User: The target is bacterial large ribosomal subunit protein uL13: MTKKIPIREYVIDAAGQALGRVATQAALRLRGKDQTDFAPHLAPTVTVKVINAGRIKVTPKKLQEKLYRHYTGHPGGLRETTMARLLEKKGWDEVIRKAVYGMLPANRLRAVMMTKLTITE

The starting antibody Fv, numbered sequentially along each chain, is: VH: QVHLQQSGAELMKPGASVKISCKATGYDFTYYLIEWVKQRPGHGLEWLGEILPINGDAHYNEKFKGKATFTTDTSSNTAYMQLSSLTSEDSAVYYCSRFLLYKGEAYWGQGTSVTVSS VL: DIVMTQATPSIPVTPGESVSISCRSNKSLLSSSGKNYLYWFLQRPGQSPRLLIFRASNRASGVPDRFSGSGSGTAFTLRISRVEAADVGIYFCLQNLDDTKTFGAGTKLELK

This is the structural model for those sequences.
Amino acid sequence: MTKKIPIREYVIDAAGQALGRVATQAALRLRGKDQTDFAPHLAPTVTVKVINAGRIKVTPKKLQEKLYRHYTGHPGGLRETTMARLLEKKGWDEVIRKAVYGMLPANRLRAVMMTKLTITE
Amino acid sequence: QVHLQQSGAELMKPGASVKISCKATGYDFTYYLIEWVKQRPGHGLEWLGEILPINGDAHYNEKFKGKATFTTDTSSNTAYMQLSSLTSEDSAVYYCSRFLLYKGEAYWGQGTSVTVSS
Amino acid sequence: DIVMTQATPSIPVTPGESVSISCRSNKSLLSSSGKNYLYWFLQRPGQSPRLLIFRASNRASGVPDRFSGSGSGTAFTLRISRVEAADVGIYFCLQNLDDTKTFGAGTKLELK
């Protein structure tokens, strides 16, 4: 018998909003910051859906200056890509996920929180 | 209304260099990557690399590093590709394009034929 | 680099037939987010390539619904139902998973 846990569902309309604002809203809901009875070591039972991600407002400065890093697993294997290249390849889904990830606390619950995020363009 | 207009055909001698232009209209040129693609008769399509006009950041296919050089002029909304040390293997049609593949968009120039005579 | 293979270089067709064009990669194109970074292009005679299918199964704007893409991982298929004369040309698959974009060699669709 599966134990039922209360689920809260949030929808964030990204149209016309800046990336940072969308990511902040999503991160707040994923952390359960507005739930006073939430224990910090327990992931909240929430889902967050970002809609209209393709209509996010982004500044020219952010497209050119925002860098995303990843490691290839080799010595000297740090690579960087601009937001423009990341958007061309992987779209707003990946850009928003990276922004939200960086706003969540670096603990064991972060990966669980990220599974609760859904993004549609 | 996105449009990429390429320079005309080039007849070149081995060992020379050639510079192909790609003028963009109908969108904000500075914020979108320009892709360069080579098509030899019977050899299909090969991606040469891409450049982001606002900062000149270029990423080359390793196979063509040293052969192709990408630049842009943001005041004229024009991307350029220079091919150096031409050989008969460089005889091809070259395309510029603007890919937003994640959302199902790809815009192509009309192609520029380069013929390297022996 | 990821190698893209289109094993059939040419397919003769009669208008009204249905055909399938195959594309295989030597490495899975399925990302951890569940998306396949596989794209299909058509190049008609004398024209620049045109995007038909993005992310394996999604039609680009203005592409008729008789074109459909399927497959995942390392094997992909473009299906064209009720082929028309305007469908003649060379079909290329493209992968965009890694840092270097690579195309298949192409499959030419020819009228009998």

None of these binders has been made or assayed, so every structure and binding effect is a prediction. What does light-chain K35→N in CDR-L1 do?

Expert: The mutant ranks worse than the starting design, which remains the incumbent. K35 forms a salt bridge with the target's D93, whereas the mutant has no reliable docking pose. Asparagine is shorter and neutral, so losing that charge pair is a likely cause.

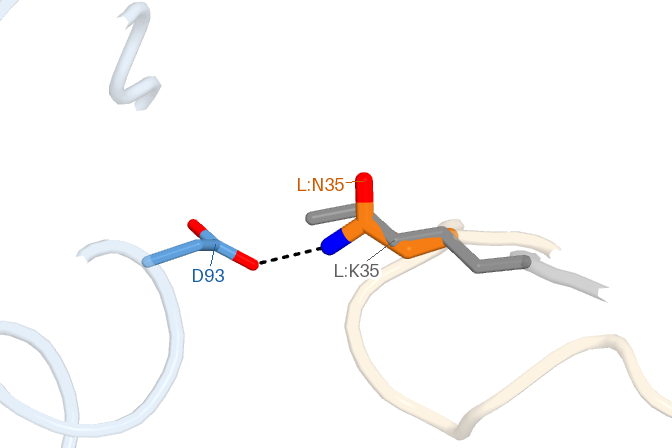
Light-chain K35→N beside target D93, with the old side chain gray, the new one orange and target residues blue. These views use one predicted model apiece and draw its polar contacts as dashes; a bond that most other predictions lack is treated as absent in the text.

User: And light-chain K101→G in CDR-L3?

Expert: This is predicted to destabilize the complex, and it is dropped. K101 pairs with the target's E88 while lying near the like-charged K89, and the mutant cannot be placed with confidence. Glycine removes both attraction and repulsion, so the salt bridge may matter more, though added loop flexibility could contribute.

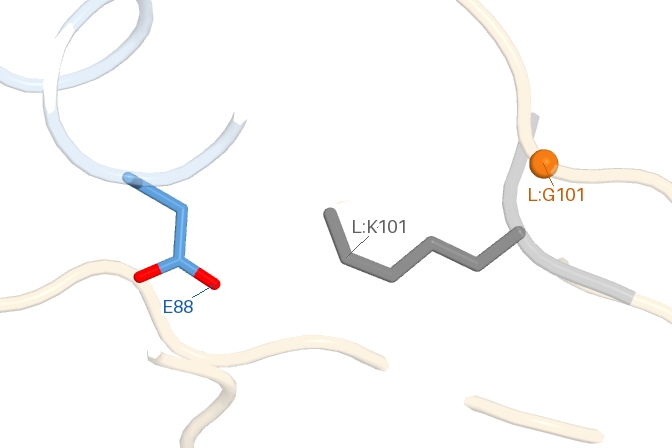
Light-chain K101→G near target E88.

User: What about heavy-chain F99→R in CDR-H3?

Expert: It scores below the incumbent, which stays. F99 lies against the target's E88, and with arginine the binding pose becomes uncertain. A positive charge beside a glutamate looks attractive, so the contacts do not explain this result.

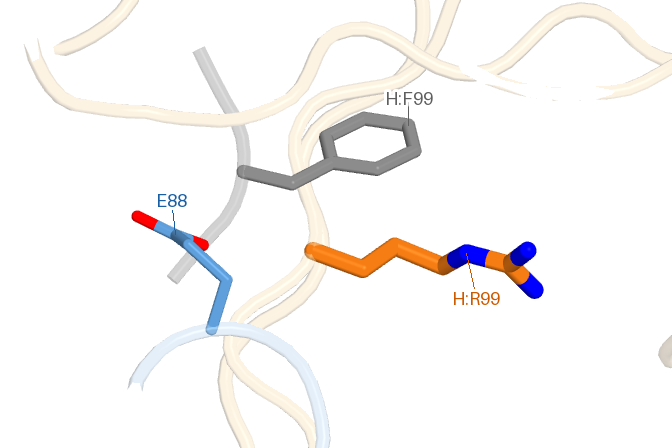
Heavy-chain F99→R near target E88.

User: How does light-chain Y37→L in CDR-L1 fare?

Expert: The modelled interface improves, making this mutant the incumbent. Leucine rests against the target's K90 just as tyrosine does. Meanwhile heavy-chain Y102 gains contact with target K89 and D93, including a hydrogen bond to D93. The smaller side chain may leave room for CDR-H3 to settle against this helical surface.

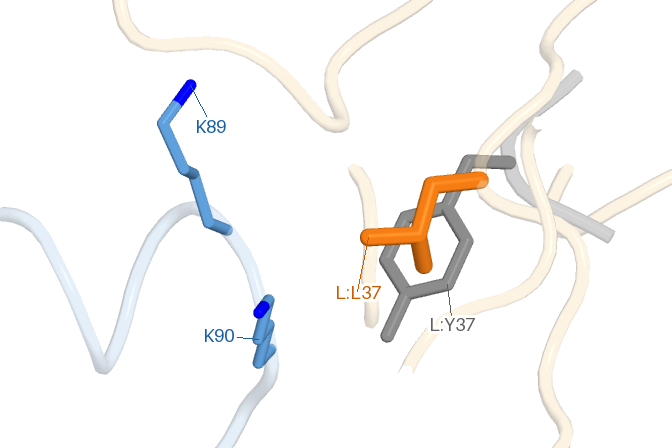
Light-chain Y37→L with target K89 and K90.

User: What happens with heavy-chain I54→Y in CDR-H2?

Expert: The calculation favors it, and it is carried forward. Isoleucine touches the target's P60 and Q64, while tyrosine covers P60 and K61. An aromatic ring plausibly suits the proline ring and the lysine's hydrocarbon stem. Elsewhere, heavy-chain Y102 gains a backbone-to-backbone hydrogen bond with target E88, and light-chain S33 loses its hydrogen bond to target E94.

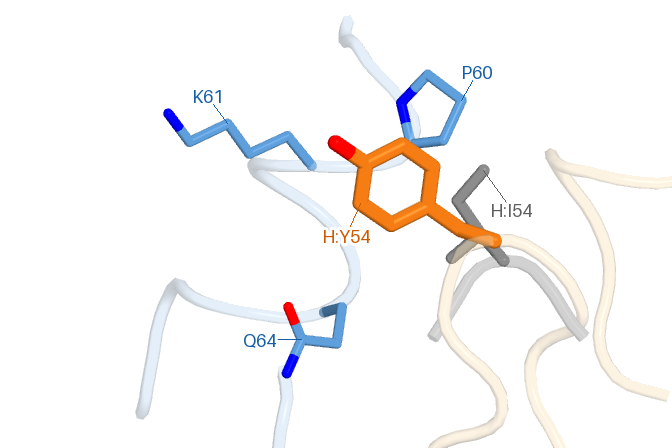
Heavy-chain I54→Y with target P60, K61 and Q64.

User: And light-chain L97→E in CDR-L3?

Expert: The ranking is essentially unchanged, so the incumbent stands. Leucine only grazes the target's K89 and K90, and glutamate only grazes K89. No salt bridge appears, which suggests that this position is too peripheral to exploit those lysines.

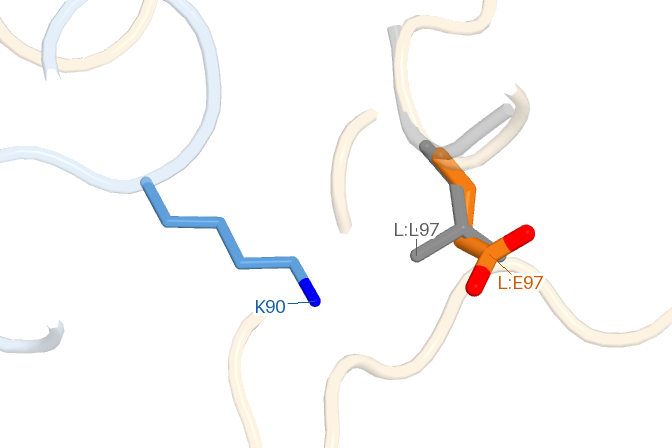
Light-chain L97→E near target K90.

User: What about its neighbor, light-chain N96→F?

Expert: This mutant ranks far worse and is discarded. N96 hydrogen-bonds to the target's E88 and K89, and also engages K89 through packing and a backbone hydrogen bond. The mutant yields no trustworthy pose. Phenylalanine cannot replace the amide's hydrogen bonds and probably crowds a tight polar site.

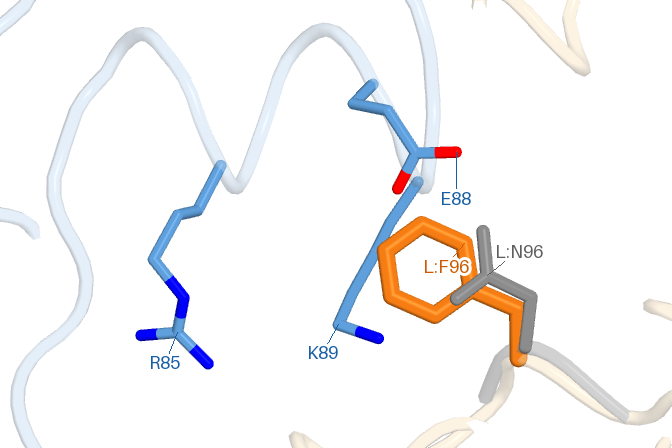
Light-chain N96→F laid onto the incumbent's pose, with target R85, E88 and K89.

User: What does heavy-chain Y102→V in CDR-H3 do?

Expert: It is strongly disfavored by the calculation, so tyrosine stays. Y102 spreads across the target's K89, K90, G91 and D93, hydrogen-bonds to D93, and pairs its backbone with that of E88. With valine, no dependable pose emerges. A short, branched side chain presumably cannot cover that surface, and it lacks the hydroxyl.

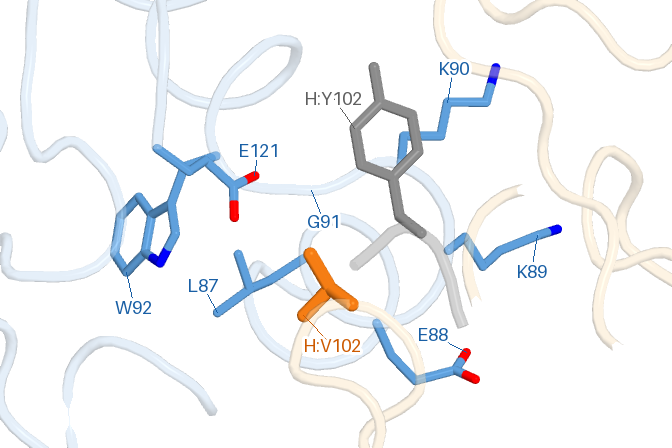
Heavy-chain Y102→V with target L87, E88, K89, K90, G91, W92 and E121.

User: How about heavy-chain H59→D in CDR-H2?

Expert: It scores level with the incumbent and is not kept. Histidine packs against the target's R85 and hydrogen-bonds to it, while aspartate hardly reaches it. However, heavy-chain D57 picks up a salt bridge and a backbone hydrogen bond with R85. The arginine seems to swap partners for no net gain.

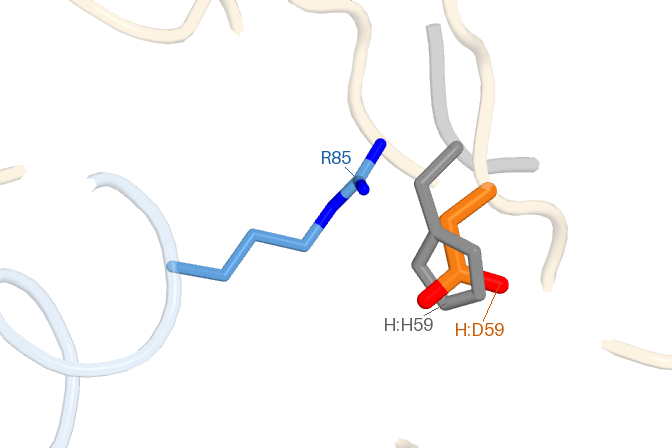
Heavy-chain H59→D near target R85.

User: What if CDR-H3 takes heavy-chain F99→R/L100→K together?

Expert: The pair ranks about the same as the incumbent, which remains. F99 and L100 both press against the target's E88, but their replacements only brush it, with K100 also skimming target L63. The pose shifts: heavy-chain Y31 gains target K61 and a backbone hydrogen bond to Q64, and heavy-chain Y32 reaches P60. Heavy-chain L33 loses target R85 and E88, while heavy-chain E35 escapes its like-charge proximity to E88. These gains and losses may cancel, and neither new charge forms a salt bridge.

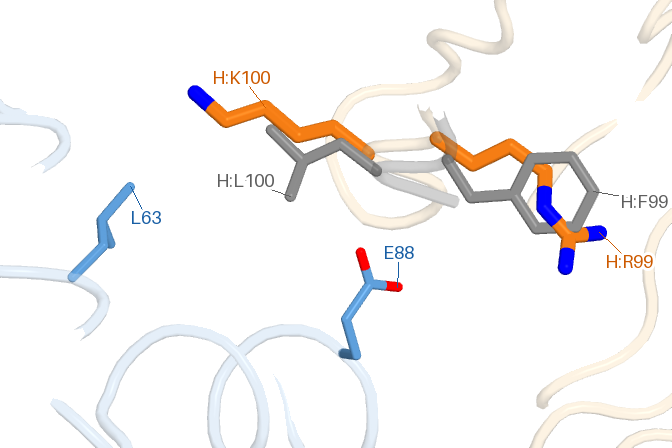
Heavy-chain F99→R/L100→K with target L63 and E88, the old binder laid onto the new pose.

User: And heavy-chain N55→F/light-chain S33→T, in CDR-H2 and CDR-L1?

Expert: Together they are predicted to stabilize the complex, and both enter the incumbent. N55 touches only the target's Q64, whereas phenylalanine spans K61, Q64 and E65 and adds a backbone hydrogen bond to Q64. Light-chain position 33 stays at the fringe of target D93 and E94, now also grazing R97. Light-chain K35 regains its salt bridge with D93, absent in the preceding incumbent. Broader coverage of the helix could help, but neither change can be credited alone.

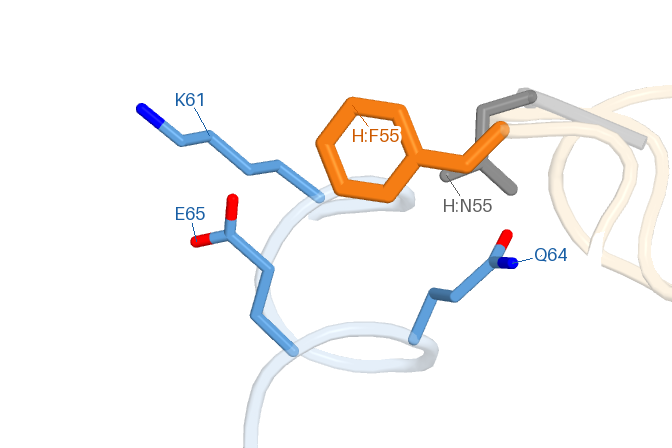
Heavy-chain N55→F with target K61, Q64 and E65.

User: What does heavy-chain F55→Y do from there?

Expert: The calculation is indifferent, so phenylalanine stays. Tyrosine keeps the packing against the target's Q64 and E65 and hydrogen-bonds to E65, but gives up K61 and the backbone hydrogen bond to Q64. That looks like an even trade.

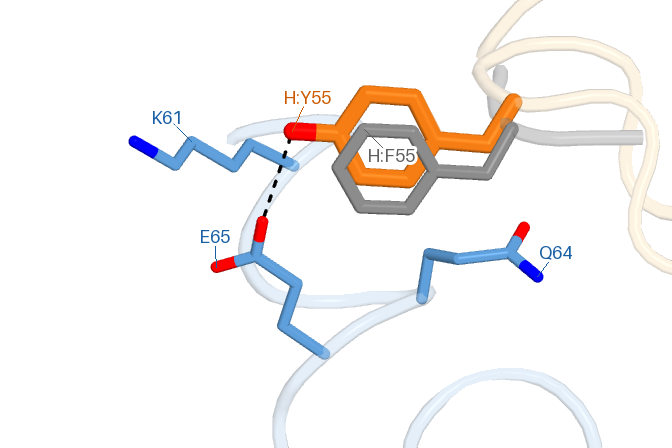
Heavy-chain F55→Y with target K61, Q64 and E65.

User: How about heavy-chain T30→I/F55→N, in CDR-H1 and CDR-H2?

Expert: This mutant scores neither clearly above nor below the incumbent and is set aside. Isoleucine sits against the target's P60, as threonine does. Asparagine retreats to Q64 alone, while heavy-chain Y31 gains target L63. Either the changes offset each other or the ring at 55 matters less than its contacts suggest.

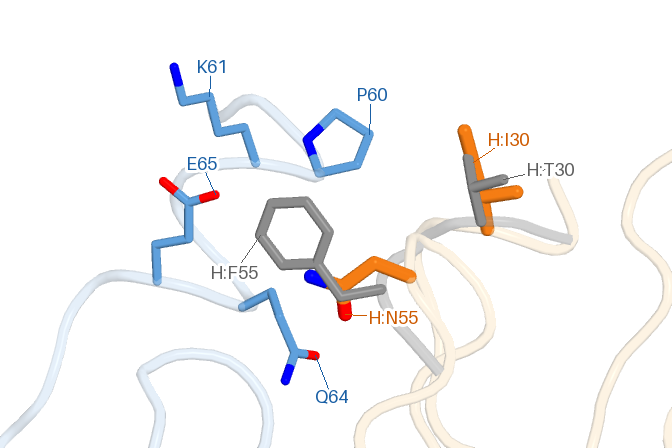
Heavy-chain T30→I/F55→N with target P60, K61, Q64 and E65.

User: And heavy-chain F99→R alone, on the current incumbent?

Expert: The modelled interface deteriorates sharply, and the incumbent holds. F99 still lies against the target's E88, and the arginine mutant again lacks a credible pose. Arginine is tolerated here only alongside heavy-chain L100→K, in a shifted pose, so it may fit the incumbent's arrangement poorly.

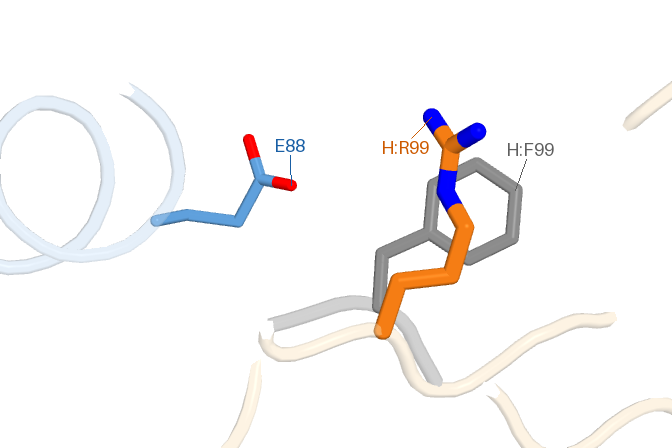
Heavy-chain F99→R laid onto the incumbent's pose, near target E88.

User: Which design comes out best, and what does this target want?

Expert: The best carries heavy-chain I54→Y/N55→F and light-chain S33→T/Y37→L. It ranks far better than the start, with a confidently predicted interface: VH: QVHLQQSGAELMKPGASVKISCKATGYDFTYYLIEWVKQRPGHGLEWLGEILPYFGDAHYNEKFKGKATFTTDTSSNTAYMQLSSLTSEDSAVYYCSRFLLYKGEAYWGQGTSVTVSS VL: DIVMTQATPSIPVTPGESVSISCRSNKSLLSSTGKNLLYWFLQRPGQSPRLLIFRASNRASGVPDRFSGSGSGTAFTLRISRVEAADVGIYFCLQNLDDTKTFGAGTKLELK

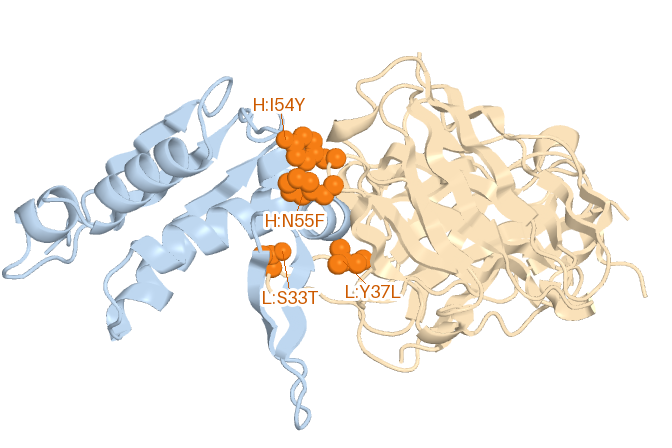
The whole final complex, with the target pale blue, the binder pale orange and side chains that differ from the start as orange spheres.

The predictions favor a binder anchored around the target's E88, K89 and K90. That takes a broad aromatic at heavy-chain 102, phenylalanine at heavy-chain 99 and a small hydrogen-bonding side chain at light-chain 96. Lysines at light-chain 101 and 35 pair with target E88 and D93, and leucine is preferred to tyrosine at light-chain 37, against target K90.

On the target helix bearing P60 to E65, they favor tyrosine at heavy-chain 54. Either phenylalanine or tyrosine suits heavy-chain 55, though the need for a ring there is unproven.

The changes to avoid, by these calculations, are removing either lysine, shrinking heavy-chain Y102, putting a bulky ring at light-chain 96 and introducing arginine alone at heavy-chain 99. Acidic residues at light-chain 97 or heavy-chain 59 bring no predicted gain, so a nearby opposite charge on the target is not enough.